# Tuning an antibody against a plant HMA domain

The target was an HMA domain-containing protein from a flowering plant: MADMQIVLSGRKIEAQYVEMKVPLYSYGCEKKIKKALLHLKGIHSVQVDYHQQKVTVWGICNREDVLAAVRKKRRAARF

The starting binder was an antibody Fv: VH: QVQLVQSGAEVKKPGSSVKVSCKASGYTLADYYLHWVRQAPGQGLEWIGWIYLKYGMIEYNEKFKGKATITADESTNTAYMELSSLRSEDTAVYYCARNQGDPPFAYWGQGTLVTVSS VL: DIQMTQSPSTLSASVGDRVTITCRSSQSLSDDDGDNFLEWYQQKPGKAPKLLIYKASNLQSGVPARFSGSGSGTEFTLTISSLQPDDFATYYCFQGYNDDFTFGQGTKVEVK

The two are predicted to dock like this:
Amino acid sequence: MADMQIVLSGRKIEAQYVEMKVPLYSYGCEKKIKKALLHLKGIHSVQVDYHQQKVTVWGICNREDVLAAVRKKRRAARF
Amino acid sequence: QVQLVQSGAEVKKPGSSVKVSCKASGYTLADYYLHWVRQAPGQGLEWIGWIYLKYGMIEYNEKFKGKATITADESTNTAYMELSSLRSEDTAVYYCARNQGDPPFAYWGQGTLVTVSS
Amino acid sequence: DIQMTQSPSTLSASVGDRVTITCRSSQSLSDDDGDNFLEWYQQKPGKAPKLLIYKASNLQSGVPARFSGSGSGTEFTLTISSLQPDDFATYYCFQGYNDDFTFGQGTKVEVK
């Protein structure tokens, strides 16, 4: 992964594992969430667990930016 | 075998509140999305919100934020919707429905008529 | 929000007629795999809606084969091949594809 700079005051961009609770109404929902996350720079992998309503991301990222991207599609998403 | 049974009809005055219940049988309510939908007399269907009790998730149609409050009780396998500050335009049949996987909304409650009149 | 518009709003028909109802959405309801996230419901006075068709074209268990659905993208059709007395009802299209659950305004099929 390319080195990422902290681009805004106080924000951390680092290699990390981000786990979120995300509303997933059917098995087809995961494609929309994956697409939203793939638009973020630095995302390496996305795992979706439909039965646990859980989305897990690995990449060089800011965790708040990842959650914000998911919330554009699923407002009830949270860590 | 899956069944959703709602509480009886209510007649309310403007400014009051009402709490409608939806008791599930044949499955564990907490493991599925439980939606509320309303239908004003002679009108179409309008989504209000859902609850997924197992994971503590709730979502509202923006139109109903501050008007509707959705809760559920795992021990009684029952969902609730409370409507506050009732007005005449809140007169409608209110349905609960289950949505999880395919097909969506295969199971509906029988509906609860809430009439708001002075 | 995704707007769902049905046509016609009311349809007068006789037993045996072929009935076609159209639903248009303001955004595509199709995914990259060609799945269409559009449902059709039937509702009779005083009763809850009944699911007829899911994912635009799949017939729900227990629904008569005279009902069929088709379409993709932003335009979908419910067809009743030969109208029966039990089919006089109001029909709704529905989408829950986004975090935005909306019904069409309904199409009432009534006796001519």

HC and LC mark the antibody's heavy and light chains, and residues without a prefix belong to the target. Numbering is sequential along each chain. All structures and binding changes here are computational predictions, not experimental observations.

At the site, a target loop carrying P23 and Y25 met aromatic side chains from the antibody, while Q53, on a strand, lay against the heavy chain. The site also offered positive charges, including K31 and K32 on a helix and R74 and R75 on another loop. Each mutant was built on the running best and compared with it.

1. HC W50V shrank a CDR-H2 tryptophan that rested against P23, Y25 and A76 and hydrogen-bonded to Y25. Predicted affinity fell. The mutant could not be placed reliably on the target, but valine probably lacked the reach to cover this patch, and its side chain cannot hydrogen-bond.

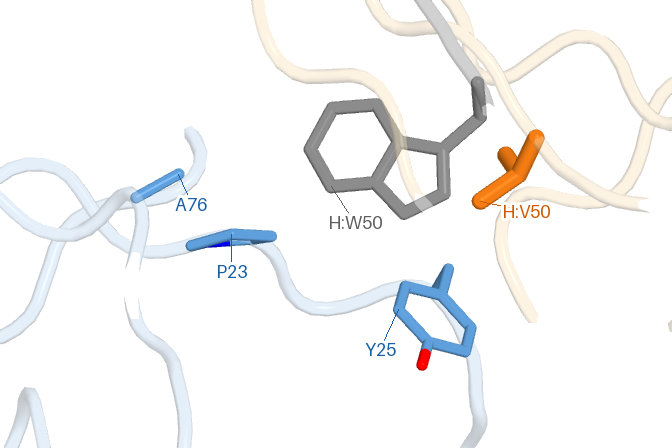
HC W50V with P23, Y25 and A76, showing the old side chain in gray, the new one in orange and target residues in blue. Throughout, dashed lines are the polar contacts of just the one model drawn; a bond that most other predictions lack is treated as absent in the text.

2. LC D33N neutralized a CDR-L1 aspartate that formed a salt bridge with K31. The replacement was predicted to be harmless, and the running best stayed as it was. The asparagine found no lasting partner, and both the LC D31 bridge to K31 and the backbone hydrogen bond from HC G101 to Y25 disappeared. These links apparently added little on balance.

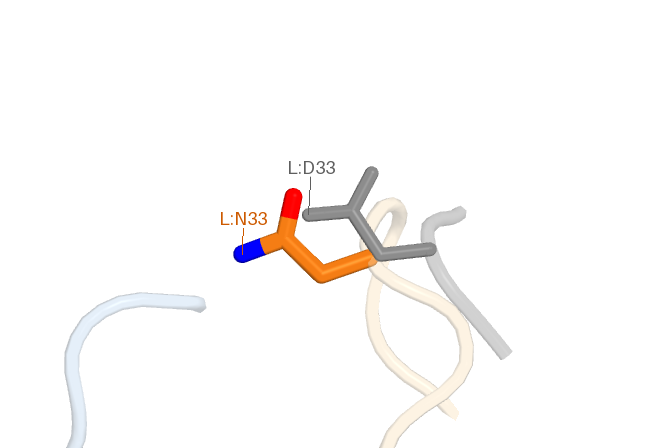
LC D33N, with the old binder overlaid on the new pose and no target residue near enough to draw.

3. LC D33S exchanged the same salt-bridging aspartate for serine. Predicted affinity held level, so the aspartate stayed. Serine hydrogen-bonded to K31, again suggesting that this position did not need a charge.

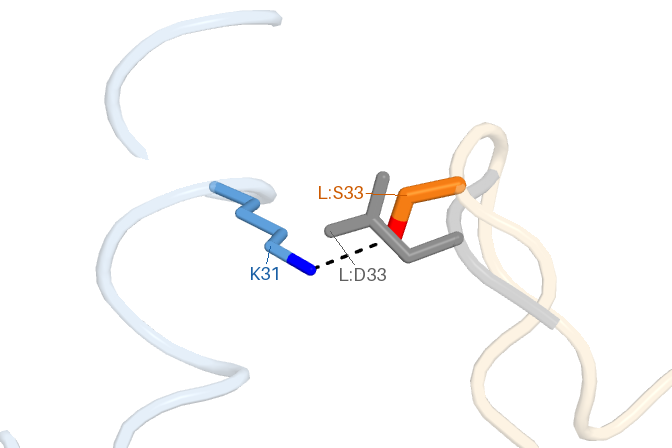
LC D33S beside K31.

4. HC Q100A trimmed a CDR-H3 glutamine that only grazed Y25, Y50 and Q53. This was expected to hurt. Alanine made no stable contact, and HC G101 lost its backbone hydrogen bond to Y25. Mutant 2 had lost that bond without penalty, so the contacts alone did not explain the drop. The glutamine may have helped shape its loop.

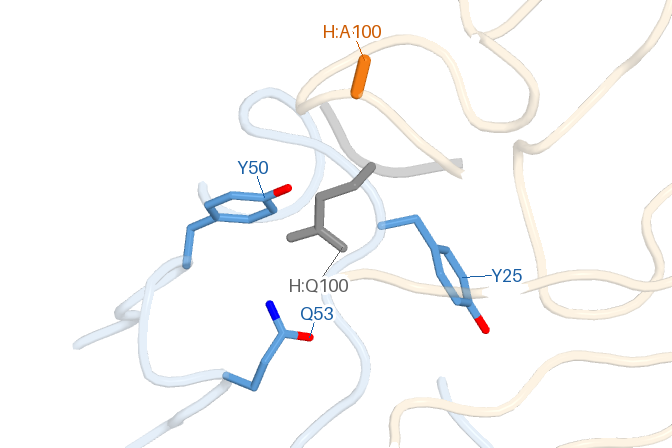
HC Q100A with Y25, Y50 and Q53.

5. HC G56D put an aspartate in place of a CDR-H2 glycine that brushed R78. Predicted affinity rose, and this mutant became the running best. The aspartate still only skimmed R78, while LC D33 settled against K31. Attraction between the new acid and the arginine was a plausible cause, though no salt bridge appeared between them in this structure.

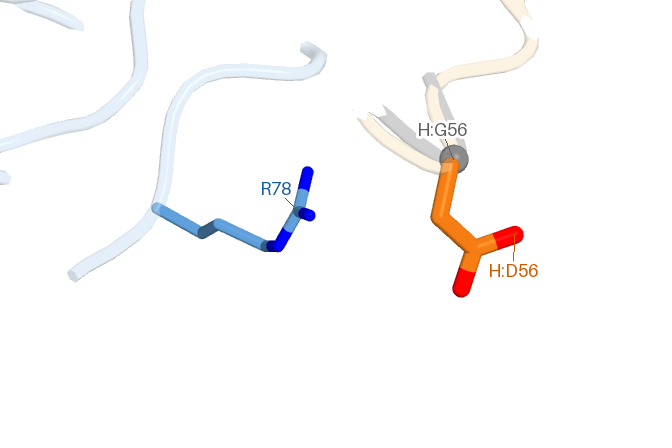
HC G56D beside R78.

6. HC E59D shortened a CDR-H2 glutamate that leaned on R75 and formed a salt bridge with it. The replacement was predicted to boost binding and was kept. Aspartate preserved both interactions, LC D99 came to rest against R75, and HC K65 no longer sat close to that arginine. The shorter acid may have held R75 in a better position, away from a repelling charge.

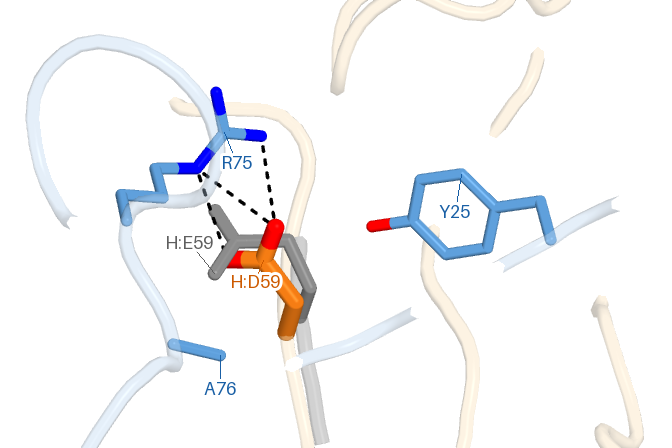
HC E59D with Y25, R75 and A76.

7. LC D31P and LC F101Y replaced a CDR-L1 aspartate bridged to K31 and a CDR-L3 phenylalanine lying against Y25. The mutant was far less likely to bind, by the model, and its position on the target was uncertain. Proline may have distorted its loop, or the added hydroxyl may have crowded Y25. The pairing left the cause unresolved.

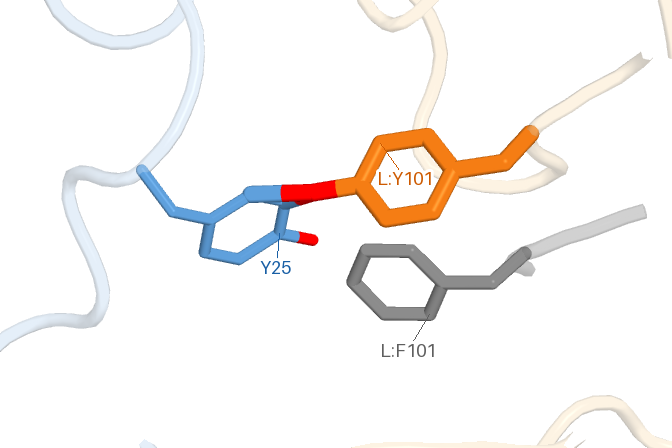
LC F101Y beside Y25.

8. HC Y55F came with LC F37I. The CDR-H2 tyrosine had touched K21, Q52 and Q53 and hydrogen-bonded to the H51 backbone, while the CDR-L1 phenylalanine had covered G28 and C29. Together the replacements were predicted to be helpful, and both were carried forward. HC F55 retained Q52, Q53 and a backbone hydrogen bond to R78, whereas LC I37 had no consistent contact. HC D59 now touched A76 and LC D32 touched K31, although LC D31 and LC D35 lost their bridges to K31. The interface may have settled into a better fit, but neither replacement could be credited alone.

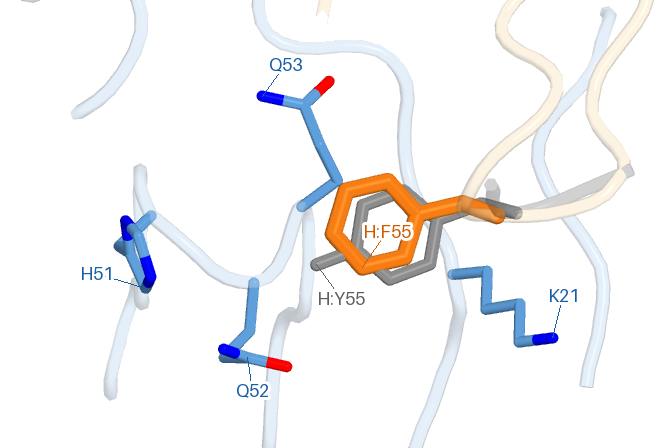
HC Y55F with K21, H51, Q52 and Q53.

9. HC D102L, HC P104F and LC D32L added hydrophobic side chains to CDR-H3 and CDR-L1. Of the old residues, only LC D32 had a regular partner, K31. Predicted affinity rose, and all three joined the running best. HC L102 lay against S26, HC F104 against Y25, and LC L32 against K31 and K35, while HC M57 also reached K21. The group probably buried more nonpolar surface, including the hydrocarbon stems of the lysines.

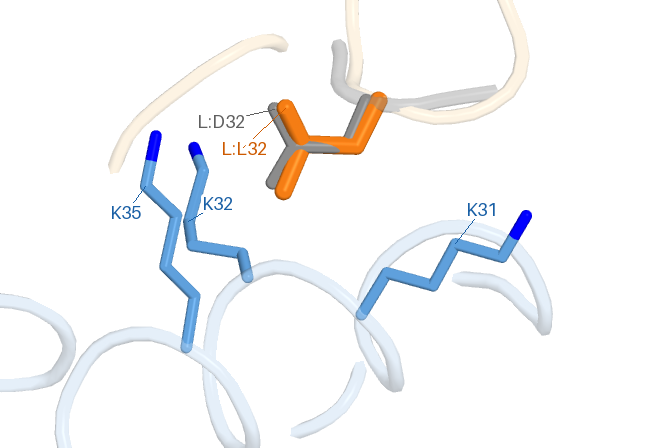
LC D32L with K31, K32 and K35.

10. LC D33E lengthened the aspartate that both touched K31 and paired with its charge. Predicted binding hardly moved, and the replacement was not adopted. Glutamate stayed against K31 without the salt bridge, further evidence that this bridge was dispensable.

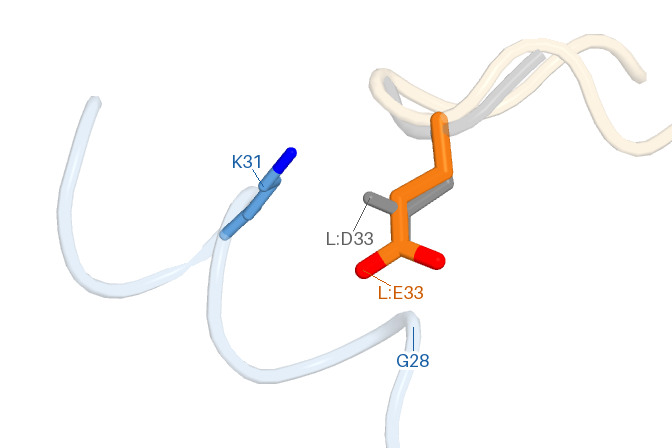
LC D33E with G28 and K31.

11. LC D100E extended a CDR-L3 aspartate bridged to R75. It was expected neither to help nor to hurt, leaving the running best unchanged. Glutamate kept the bridge and pressed against R75, and HC E62 gained its own bridge to that arginine. LC D99, however, lost a hydrogen bond from its backbone to R75, so gains and losses may have cancelled.

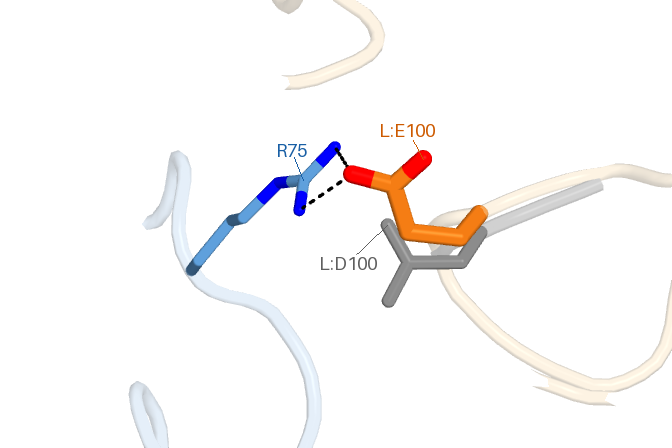
LC D100E beside R75.

12. HC Y33V removed a CDR-H1 ring that nestled among P23, L24, Y25 and Q53, with hydrogen bonds to Q53 and the L24 backbone. Predicted affinity fell sharply. No dependable bound arrangement emerged, probably because valine could supply neither the broad ring nor its hydroxyl.

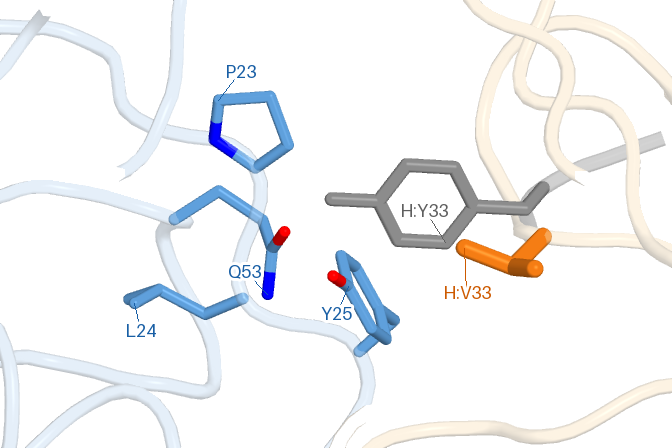
HC Y33V with P23, L24, Y25 and Q53.

13. HC F104I swapped the CDR-H3 ring resting on Y25 for a branched side chain. Predicted affinity was about the same, and phenylalanine remained. Isoleucine only grazed Y25, suggesting that close aromatic contact from this position was optional.

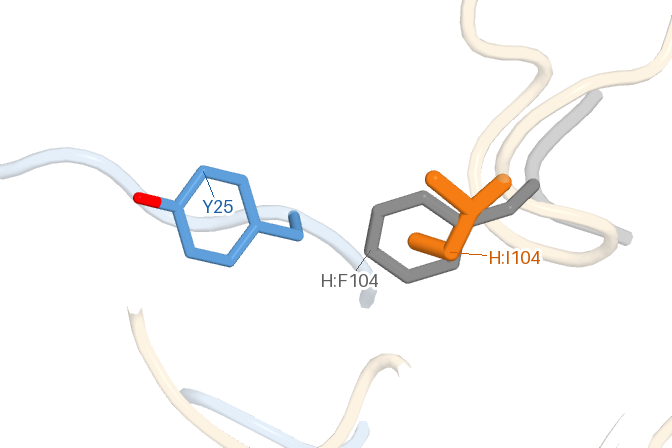
HC F104I beside Y25.

14. HC D59N was paired with LC Y97L. The aspartate had touched R75 and A76 and bridged to R75, while the CDR-L3 tyrosine had lain along K32 and hydrogen-bonded to it through its own backbone. The pair was predicted to diminish binding greatly. Neither new residue held a contact, LC D33 no longer rested on K31, and HC D56 lost a salt bridge it had by then formed with R78. Losing the charge, the ring or both could have been responsible.

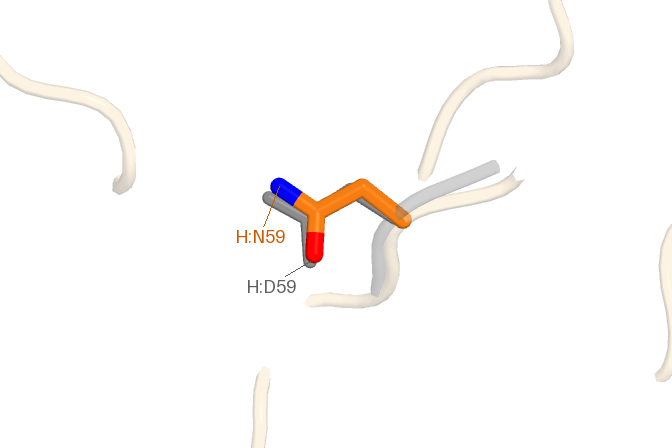
HC D59N, with the old binder overlaid on the new pose and no target residue within drawing range.

15. LC D99W put a bulky ring in place of a CDR-L3 aspartate that touched R74 and R75 and hydrogen-bonded with Y25 and R75. The model made this mutant less likely to bind. Tryptophan spread over P23, L24, Y25 and R74 and hydrogen-bonded to the P23 backbone, but the links from this position to R75 vanished, and HC Y33 lost its hold on L24 and Y25. The new ring seemed to displace better interactions than it made.

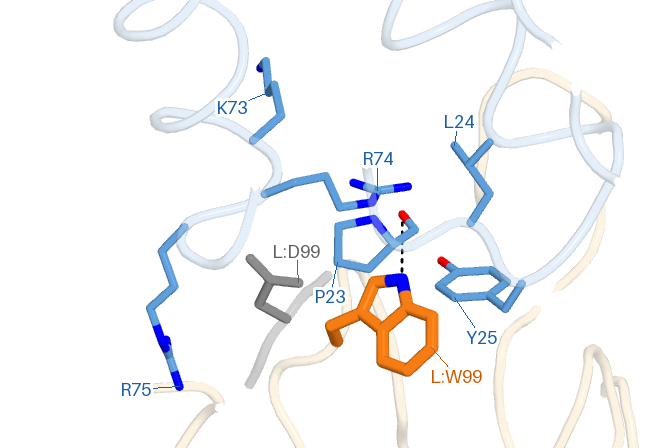
LC D99W with P23, L24, Y25, K73, R74 and R75.

16. HC F55N and HC M57I altered two CDR-H2 residues, a phenylalanine lying on Q52 and Q53 and a methionine spanning K21, V22, P23 and Q53. The combination was predicted to be very harmful. Asparagine touched K21 and hydrogen-bonded to the Q52 and Q53 backbones, while isoleucine met R78 instead of the methionine's partners. HC Y33 again lost L24 and Y25, suggesting that the changes together had shifted the heavy chain on the target.

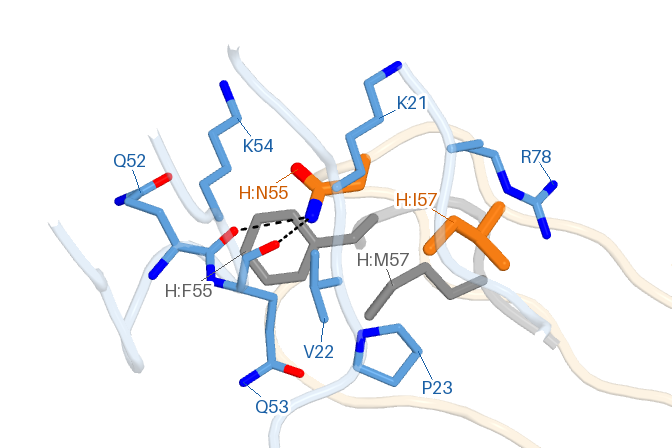
HC F55N and HC M57I with K21, V22, P23, Q52, Q53, K54 and R78.

The best design overall was mutant 9, with predicted binding far better than at the start. It carried HC Y55F, HC G56D, HC E59D, HC D102L, HC P104F, LC D32L and LC F37I.

Its sequence was: VH: QVQLVQSGAEVKKPGSSVKVSCKASGYTLADYYLHWVRQAPGQGLEWIGWIYLKFDMIDYNEKFKGKATITADESTNTAYMELSSLRSEDTAVYYCARNQGLPFFAYWGQGTLVTVSS VL: DIQMTQSPSTLSASVGDRVTITCRSSQSLSDLDGDNILEWYQQKPGKAPKLLIYKASNLQSGVPARFSGSGSGTEFTLTISSLQPDDFATYYCFQGYNDDFTFGQGTKVEVK

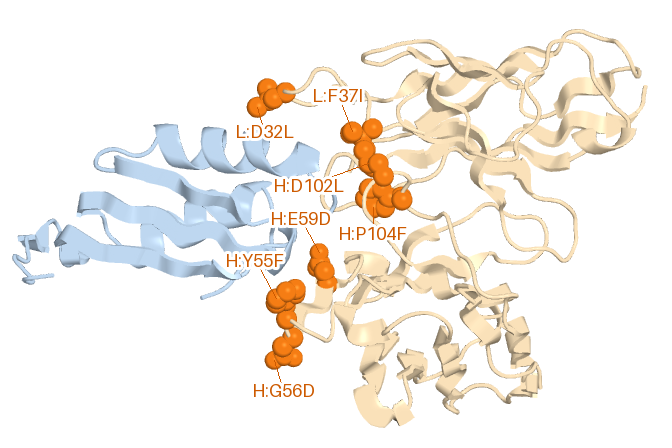
The final complex, with the target in pale blue, the binder in pale orange and side chains that differ from the start as orange spheres.

Against this target, the predictions favored large aromatics with hydrogen-bonding groups on the loop from P23 to Y25. HC Y33 and HC W50 had the clearest support, since valine at either position lowered predicted affinity. HC Q100 was also worth keeping despite its light contact. Hydrophobic HC F55 and HC M57 suited the surface around Q53, and LC Y97 and LC F101 covered K32 and Y25, though these were tested only in combinations.

Near R75 and R78, the model preferred aspartates at HC 56, HC 59 and LC 99, and accepted either acid at LC 100. Hydrophobic residues at HC 102, HC 104 and LC 32 were favored as a group, with HC 104 accepting isoleucine too, while LC 33 tolerated every polar replacement tried. The predictions argued against shrinking the central aromatics, adding bulk at LC 99, or gaining new contacts at the cost of HC Y33's hold on the loop.